# Exploring a nanobody's interface with aspartate kinase

Our target was aspartate kinase from the Terrabacteria group.

Here is its sequence: MKLNILDSTFSIVKIPPTATIPSWATTCDIFSITRTDEELSIVYPTDCLPINEEFEEVESDWKYIKVEGVLDFGLTGILASLANPLAENKISIFAICTFNMDYLLVKSHSIEKARFVLENEGHSFI

And here is the starting nanobody: QVQLVESGGGLVQAEGSLRLSCLVSGDGFGSAILGWYRQAPGKQREFVARILSTGKTQYADSVRGRFTISKDNSKKTLYLQMGSLQPEDTAVYYCRLAYRRAYWGQGTQVTVSS

Predicted starting complex, target first:
């Protein structure tokens, strides 16, 4: 796959599942918000985090690996081709699936190892 | 577990300077949101300064231009350089780390005499 590491660094914030979606969570250019019956999960650019918010449950320092192009193939084939090599090398991931494609987040301290692992599997970075 | 130990507090005259340190043990320093908060007697704890995992800094309006937050990843230490101190800066100062959950230090007293 042709891959791109985005410049921005991301945080993942967990708040209660019944919380109102914070107004700050939709003002930056890139975000992902997932509500389940157990949590409201917000993926957000770290540098967009508001000054007036106390972050209790937060995991920062994620890098976003984007698959370039529109994927018309099954989600499991594409995600597995990226996730399996990373798992075999003990690299933790956070996955985001959208209409057209899958995205993976890896910790910044693992991004260079992730690059080498994925390149060794035949993927390329732009 | 993560533990935070503040140091560097004390008594200082108005217009003086003081540097606070917060030594962090455990995981997550380099990836954390790190900050300083303060609580004056009879008041609620308030935000002072924050440094994001990217290095971006944020300041309360009351301290902007006088205080500087910084960190040293190799020493796992967060700093607050406080300049032009005034009596209203008198408070207990707390270090805070947010990484998977929030952690607080025990606080260090800063007293600014007029």
């Amino acid at each position: 796959m042709k891959l791109n590491i985005l410049d921005s660094t991301f945080s993942i914030v967990k708040i209660p599942p019944t919380a109102t979606i914070p107004s700050w969570a939709t003002t930056c250019d890139i975000f992902s918000i997932t509500r389940t019956d157990e949590e409201l999960s917000i993926v957000y650019p770290t540098d967009c985090l508001p000054i007036n918010e106390e972050f209790e449950e937060v995991e920062s320092d994620w890098k976003y690996i984007k698959v370039e192009g529109v994927l018309d193939f099954g989600l499991t084939g594409i995600l597995a081709s990226l996730a399996n090599p990373l798992a075999e090398n003990k690299i933790s991931i956070f996955a985001i699936c959208t209409f057209n494609m899958d995205y993976l987040l890896v910790k910044s301290h693992s991004i260079e190892k992730a690059r080498f692992v994925l390149e060794n599997e035949g993927h390329s970075f732009i | 577990q993560v533990q935070l130990v503040e140091s560097g507090g004390g008594l200082v005259q108005a217009e003086g300077s003081l540097r606070l340190s917060c030594l962090v043990s455990g995981d997550g320093f380099g990836s954390a949101i790190l900050g300083w908060y303060r609580q004056a007697p009879g008041k609620q704890r308030e935000f002072v300064a924050r440094i994001l995992s990217t290095g971006k800094t944020q300041y309360a309006d009351s301290v902007r231009g006088r205080f500087t937050i910084s960190k040293d990843n190799s020493k796992k230490t967060l700093y607050l350089q406080m300049g032009s101190l005034q009596p209203e800066d008198t408070a207990v100062y707390y270090c805070r780390l947010a990484y998977r959950r929030a952690y607080w230090g025990q606080g260090t007293q800063v007293t600014v005499s007029s």

Every structure and binding effect you will meet here was computed, and none was measured.

## 1. Arg96→Tyr

We began in the binder's CDR3 with Arg96→Tyr, counting residues sequentially along each chain. The arginine formed salt bridges with target Glu54 and Glu56 and hydrogen-bonded to the backbone of target Phe55. Set against the parent sequence, our best design so far, this mutant was a far weaker predicted binder. It had no reliable placement on the target, probably because a neutral ring could not replace a positive charge between two glutamates.

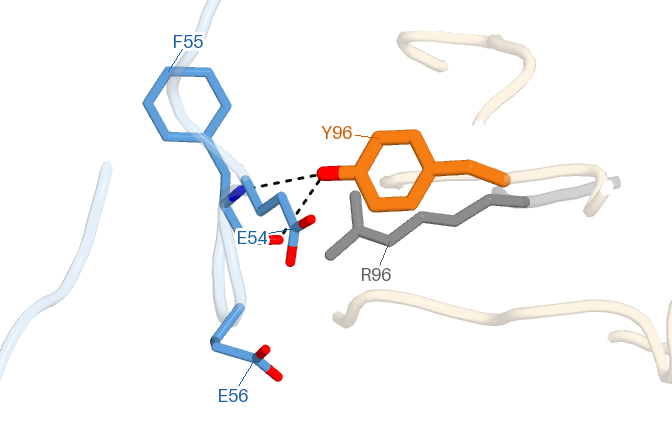
Arg96→Tyr beside target Glu54, Phe55 and Glu56, with the old side chain gray, the new one orange and target residues blue. Dashes in these pictures mark polar contacts in a single prediction; only those that persist from model to model count as bonds in the text.

## 2. Ala102→Asp

Further along CDR3, Ala102 lay against target Glu56, their backbones joined by a hydrogen bond. With Ala102→Asp, binding was expected to be much poorer. No convincing complex emerged. The likely trouble was a carboxylate placed beside a glutamate, where repulsion could pull the paired backbones apart.

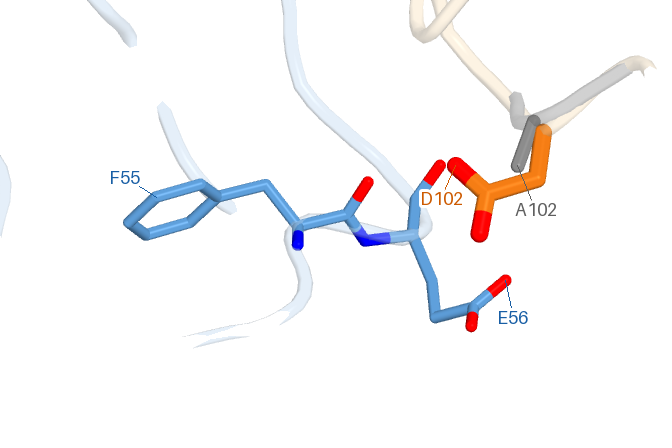
Ala102→Asp, overlaid on the parent's pose, with target Phe55 and Glu56.

## 3. Tyr59→Leu

In CDR2, Tyr59 only grazed target Ile51. The substitution Tyr59→Leu left predicted binding about as it was. Leucine made no lasting contact with the target, which suggested that the ring had contributed little. We stayed with the parent sequence.

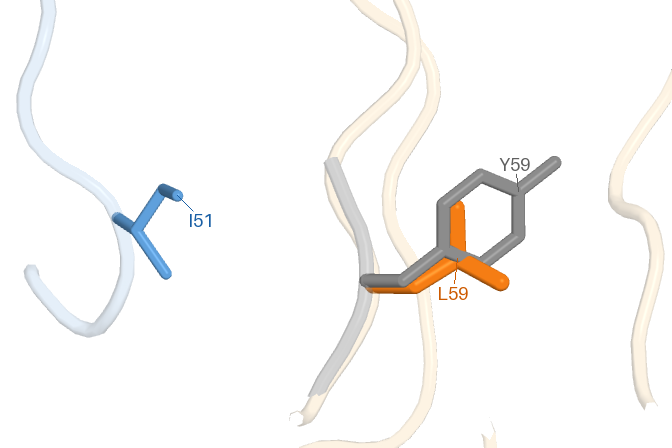
Tyr59→Leu near target Ile51.

## 4. Leu52→Tyr

Now consider Leu52→Tyr, at a CDR2 position that rested on target Thr46. This mutant was predicted to show much weaker binding than the parent sequence. Its position on the target became uncertain, perhaps because tyrosine's long, flat side chain did not fit a spot that suited leucine's shape.

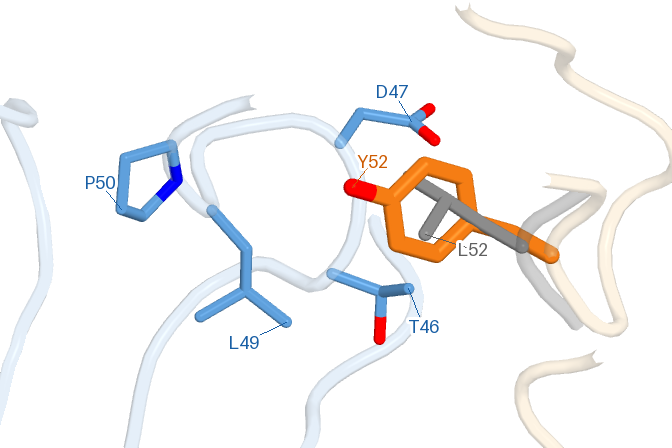
Leu52→Tyr with target Thr46, Asp47, Leu49 and Pro50.

## 5. Arg96→Gly

Arg96→Gly brought us back to the CDR3 arginine that held target Glu54, Glu56 and the Phe55 backbone. Carrying glycine, the binder was expected to attach far less firmly, and no trustworthy bound arrangement remained. Notice that a large replacement and a tiny one had fared alike. That pointed to what both lacked: arginine's charge and hydrogen-bonding reach.

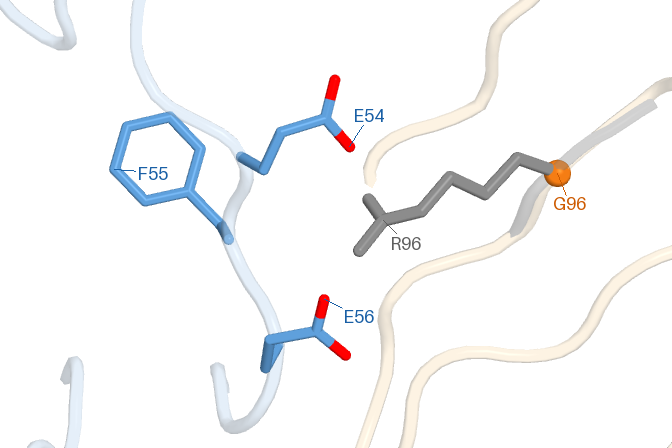
Arg96→Gly, overlaid on the parent's pose, with target Glu54, Phe55 and Glu56.

## 6. Gln58→Asp

Gln58, in CDR2, hydrogen-bonded to the backbone of target Leu49 and leaned on target Ile51. Compared with the parent sequence, the Gln58→Asp mutant was a stronger predicted binder, and we carried it forward.

Aspartate still touched Ile51, but its neighbours rearranged. Binder Arg50 took over the Leu49 backbone bond and settled against Ile51, giving up bonds to the backbones of target Ile51 and Glu53. Binder Lys56 also lost its bond to the backbone of target Asp47. Plausibly, the short acidic side chain held Arg50 in a more useful position.

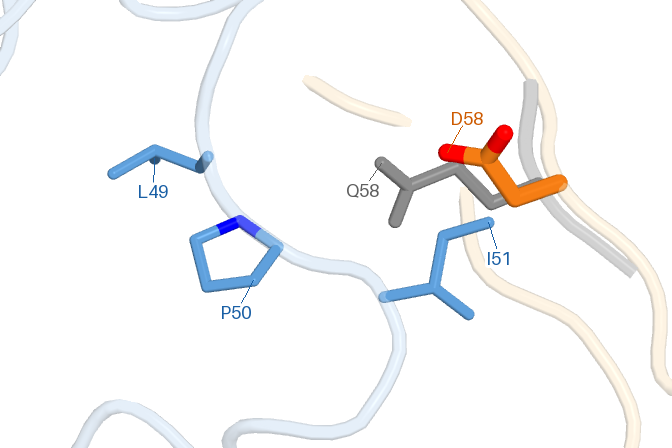
Gln58→Asp alongside target Leu49, Pro50 and Ile51.

## 7. Arg100→Gly

In CDR3, Arg100 paired backbone to backbone with target Val58, and lay against target Glu59 in a salt bridge. Arg100→Gly strengthened predicted binding and joined Asp58 in the parent sequence.

Glycine kept the Val58 pairing and used its own backbone to hydrogen-bond with Glu59. Elsewhere, binder Arg96 picked up the salt bridge to target Glu56 also seen in the starting design, while binder Ile33 lost touch with target Phe55. Glycine's flexibility may have let the loop sit better along the target's strand, outweighing the lost charge pair.

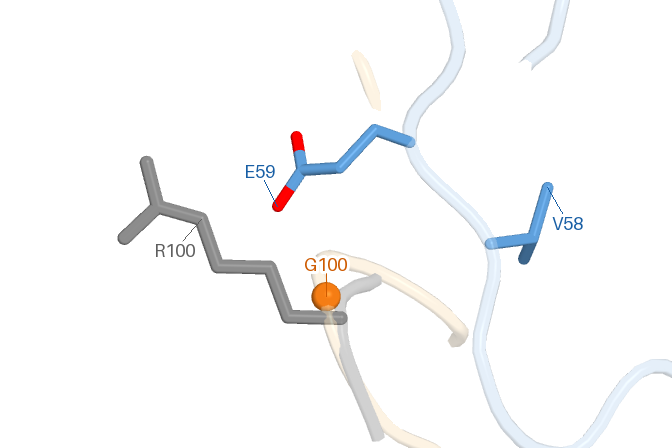
Arg100→Gly next to target Val58 and Glu59.

## 8. Ile33→Ala

Over in CDR1, Ile33→Ala changed a side chain that still rested on target Val58. The mutant was expected to show far weaker binding than the parent sequence. It could not be placed on the target with any certainty. Presumably a methyl group was too short to cover that hydrophobic patch.

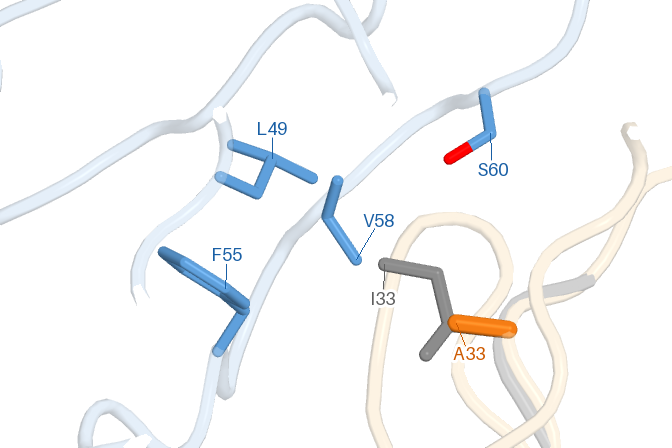
Ile33→Ala, overlaid on the parent's pose, with target Leu49, Phe55, Val58 and Ser60.

## 9. Arg101→Lys

Arg101, in CDR3, merely brushed target Glu56 and Glu57. Carrying Arg101→Lys, the binder was predicted to attach about as firmly as before. Lysine just reached Glu56, and one flexible positive side chain seemed as good as another at this fringe. The parent sequence kept its arginine.

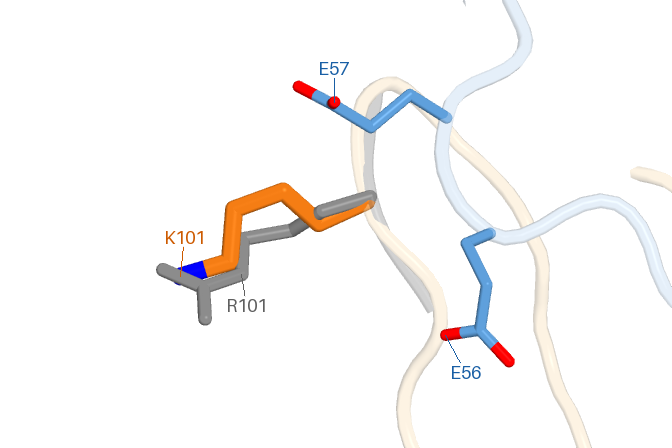
Arg101→Lys near target Glu56 and Glu57.

## 10. Ala98→Phe

Next came Ala98→Phe, at a CDR3 residue in faint contact with target Phe55 and Val58. Beside the parent sequence, this mutant was computed to be a much weaker binder. No well-defined complex formed. A light contact need not mean spare room, and the ring probably crowded the target's strand.

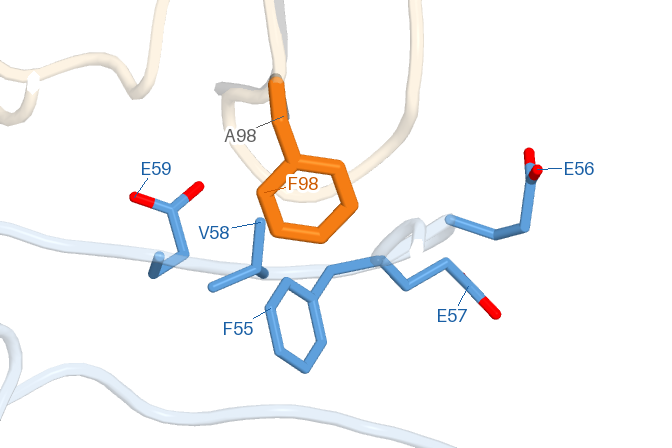
Ala98→Phe, overlaid on the parent's pose, with target residues Phe55 through Glu59.

## 11. Arg50→Leu

By now, Arg50 in CDR2 hydrogen-bonded to the backbones of target Leu49 and Pro50 and lay against target Ile51. With Arg50→Leu, binding was predicted to be far poorer. The binder had no dependable position on the target. Leucine could offer hydrophobic surface, but its side chain could not donate hydrogen bonds to backbone carbonyls, and that was probably the decisive loss.

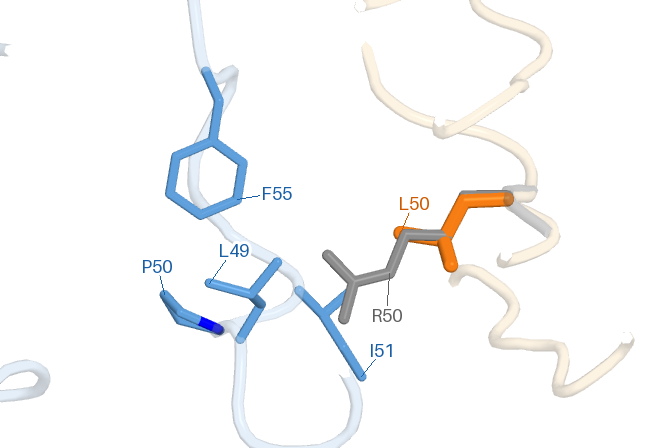
Arg50→Leu, overlaid on the parent's pose, with target Leu49, Pro50, Ile51 and Phe55.

## 12. Leu52→Thr

We returned to the CDR2 leucine resting on target Thr46. Leu52→Thr greatly weakened modelled binding, again leaving the bound arrangement unresolved. Put this beside the tyrosine mutant: one replacement was larger, one smaller, and both carried a hydroxyl. The site appeared to favor a nonpolar side chain of leucine's size.

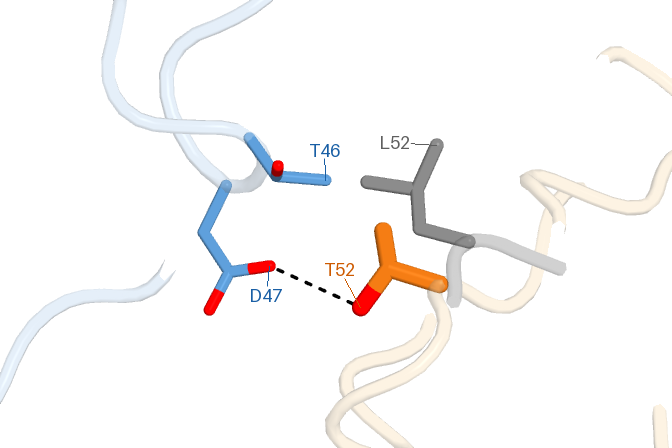
Leu52→Thr with target Thr46 and Asp47.

## 13. Ser31→Tyr

Ser31, in CDR1, sat against target Asp61 and hydrogen-bonded to it. The Ser31→Tyr mutant was expected to show weaker binding than the parent sequence. Tyrosine still touched Asp61 and also reached target His109, but the hydrogen bond was gone. Apparently the added surface did not repay the loss of a well-placed hydroxyl.

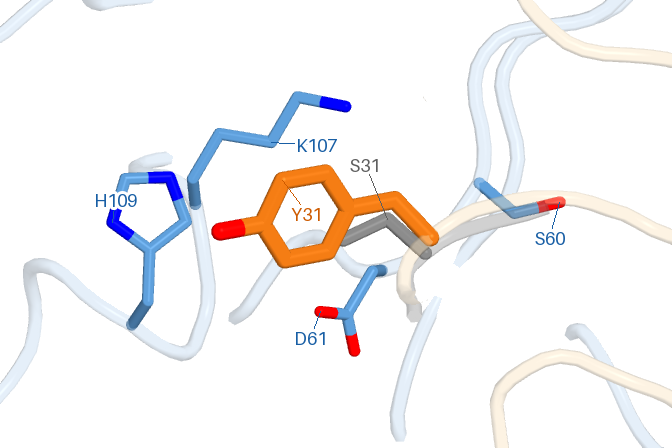
Ser31→Tyr among target Ser60, Asp61, Lys107 and His109.

## 14. Ser53→Thr

Target Asp61 was also in contact with Ser53 of the binder's CDR2. Carrying Ser53→Thr, the binder was predicted to attach much less firmly. Threonine kept the local contact, yet binder Ile33 left target Val58, and binder Arg96 lost its salt bridge to target Glu56. One extra methyl group in a tight spot may have shifted the binder enough to disturb contacts some distance away.

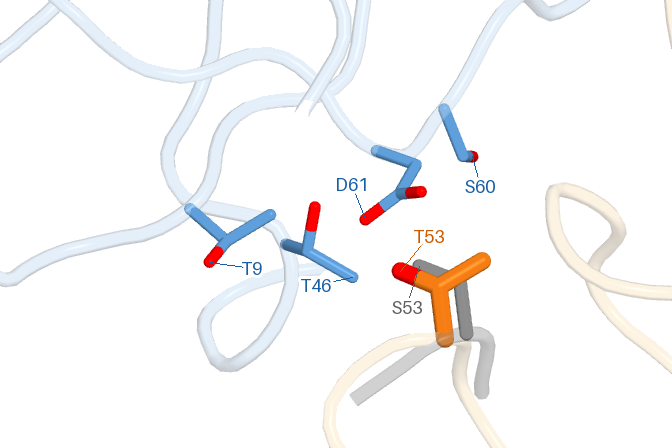
Ser53→Thr with target Thr9, Thr46, Ser60 and Asp61.

## 15. Tyr99→Glu

Tyr99, in CDR3, skimmed target Val58, Glu59 and Lys107. Set against the parent sequence, the Tyr99→Glu mutant was a stronger predicted binder, so this substitution was carried forward too.

Glutamate formed a salt bridge with Lys107 and a hydrogen bond to the backbone of target Ser60. It also lay against Glu59, bringing like charges close together. The new polar contacts presumably outweighed that repulsion.

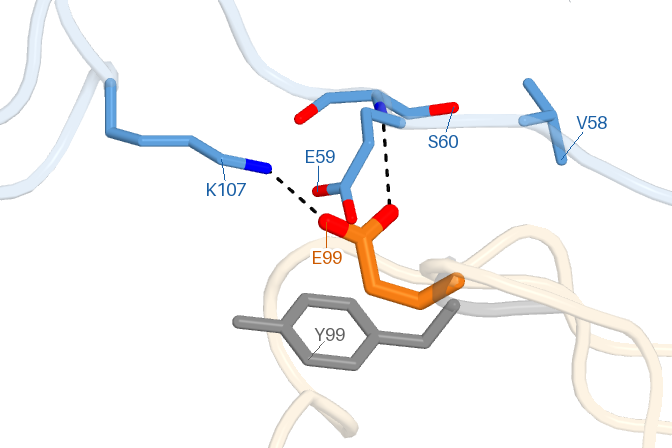
Tyr99→Glu with target Val58, Glu59, Ser60 and Lys107.

## 16. Asp58→Glu

Asp58→Glu lengthened the CDR2 aspartate that leaned on target Ile51. With this substitution, binding was expected to be poorer. Glutamate kept the Ile51 contact, and binder Lys56 recovered its bond to the backbone of target Asp47, so the contacts did not explain the decline. Since aspartate had outdone both glutamine and glutamate, its shorter reach may have mattered more than charge alone.

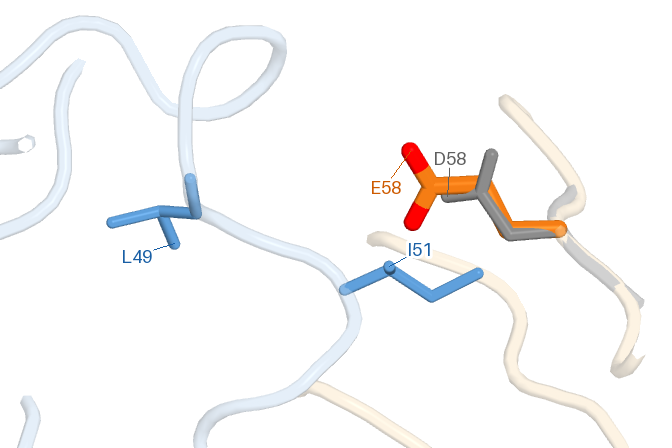
Asp58→Glu beside target Leu49 and Ile51.

## 17. Ala98→Asp

We came again to the CDR3 alanine that lightly touched target Phe55 and Val58. Ala98→Asp weakened predicted binding.

Aspartate pressed against Val58, and binder Ile33 regained its contact with Phe55. However, binder Arg96 switched its salt bridge from target Glu56 to Glu54, and binder Ala102 lost both its backbone bond and its packing with Glu56. As with phenylalanine, a larger side chain probably displaced the loop, and here the negative charge may have added to the strain.

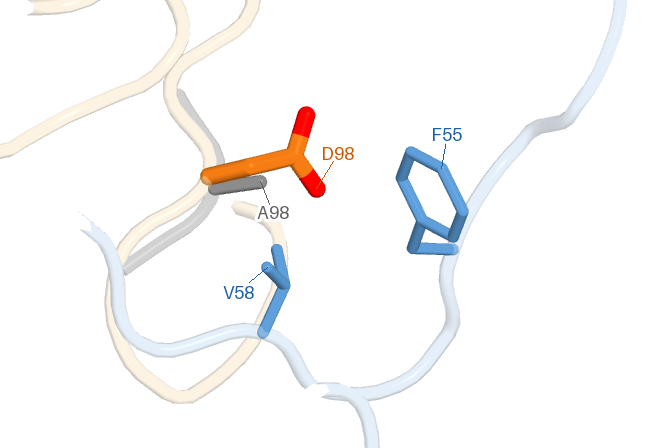
Ala98→Asp near target Phe55 and Val58.

## What this target wants from a binder

The best design carried Gln58→Asp + Tyr99→Glu + Arg100→Gly. It was predicted to bind far better than the starting nanobody, with a confidently modelled interface.

Here is that sequence: QVQLVESGGGLVQAEGSLRLSCLVSGDGFGSAILGWYRQAPGKQREFVARILSTGKTDYADSVRGRFTISKDNSKKTLYLQMGSLQPEDTAVYYCRLAEGRAYWGQGTQVTVSS

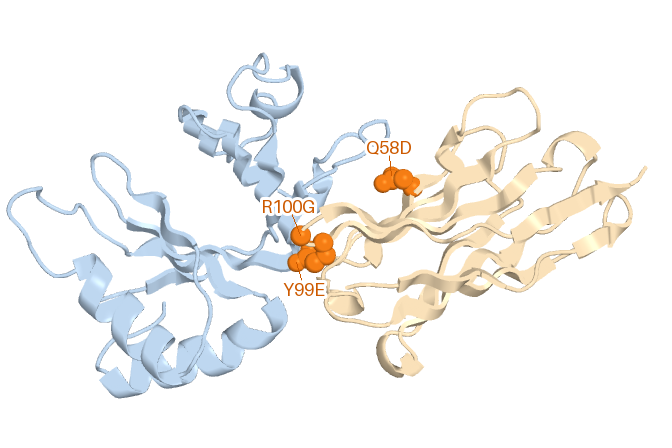
The whole final complex, with the target pale blue, the binder pale orange and the side chains that differ from the start as orange spheres.

So what should you take away? Along the target's acidic stretch from Glu54 to Glu59, the predictions favored a CDR3 lying close enough to pair backbones, through binder Gly100 and Ala102. They favored arginine at binder position 96 to meet the glutamates, a small alanine at 98, and glutamate at 99 to reach target Lys107.

At the target loop around Ile51, they favored binder Arg50 as a hydrogen-bond donor, with a short aspartate nearby at 58. They preferred medium-sized nonpolar side chains, binder Ile33 and Leu52, over target Val58 and Thr46 respectively, and small serines at binder positions 31 and 53 beside target Asp61. Binder Tyr37, Arg45, Phe47, Thr54 and Lys56 completed the interface, though their importance went untested.

The predictions argued against removing either anchoring arginine, reshaping the nonpolar contacts, or adding bulk at binder positions 31, 53, 58 and 98. They also disfavored aspartate at 98 or 102, close against the acidic stretch. Binder positions 59 and 101, at the margins, each tolerated the one substitution tried.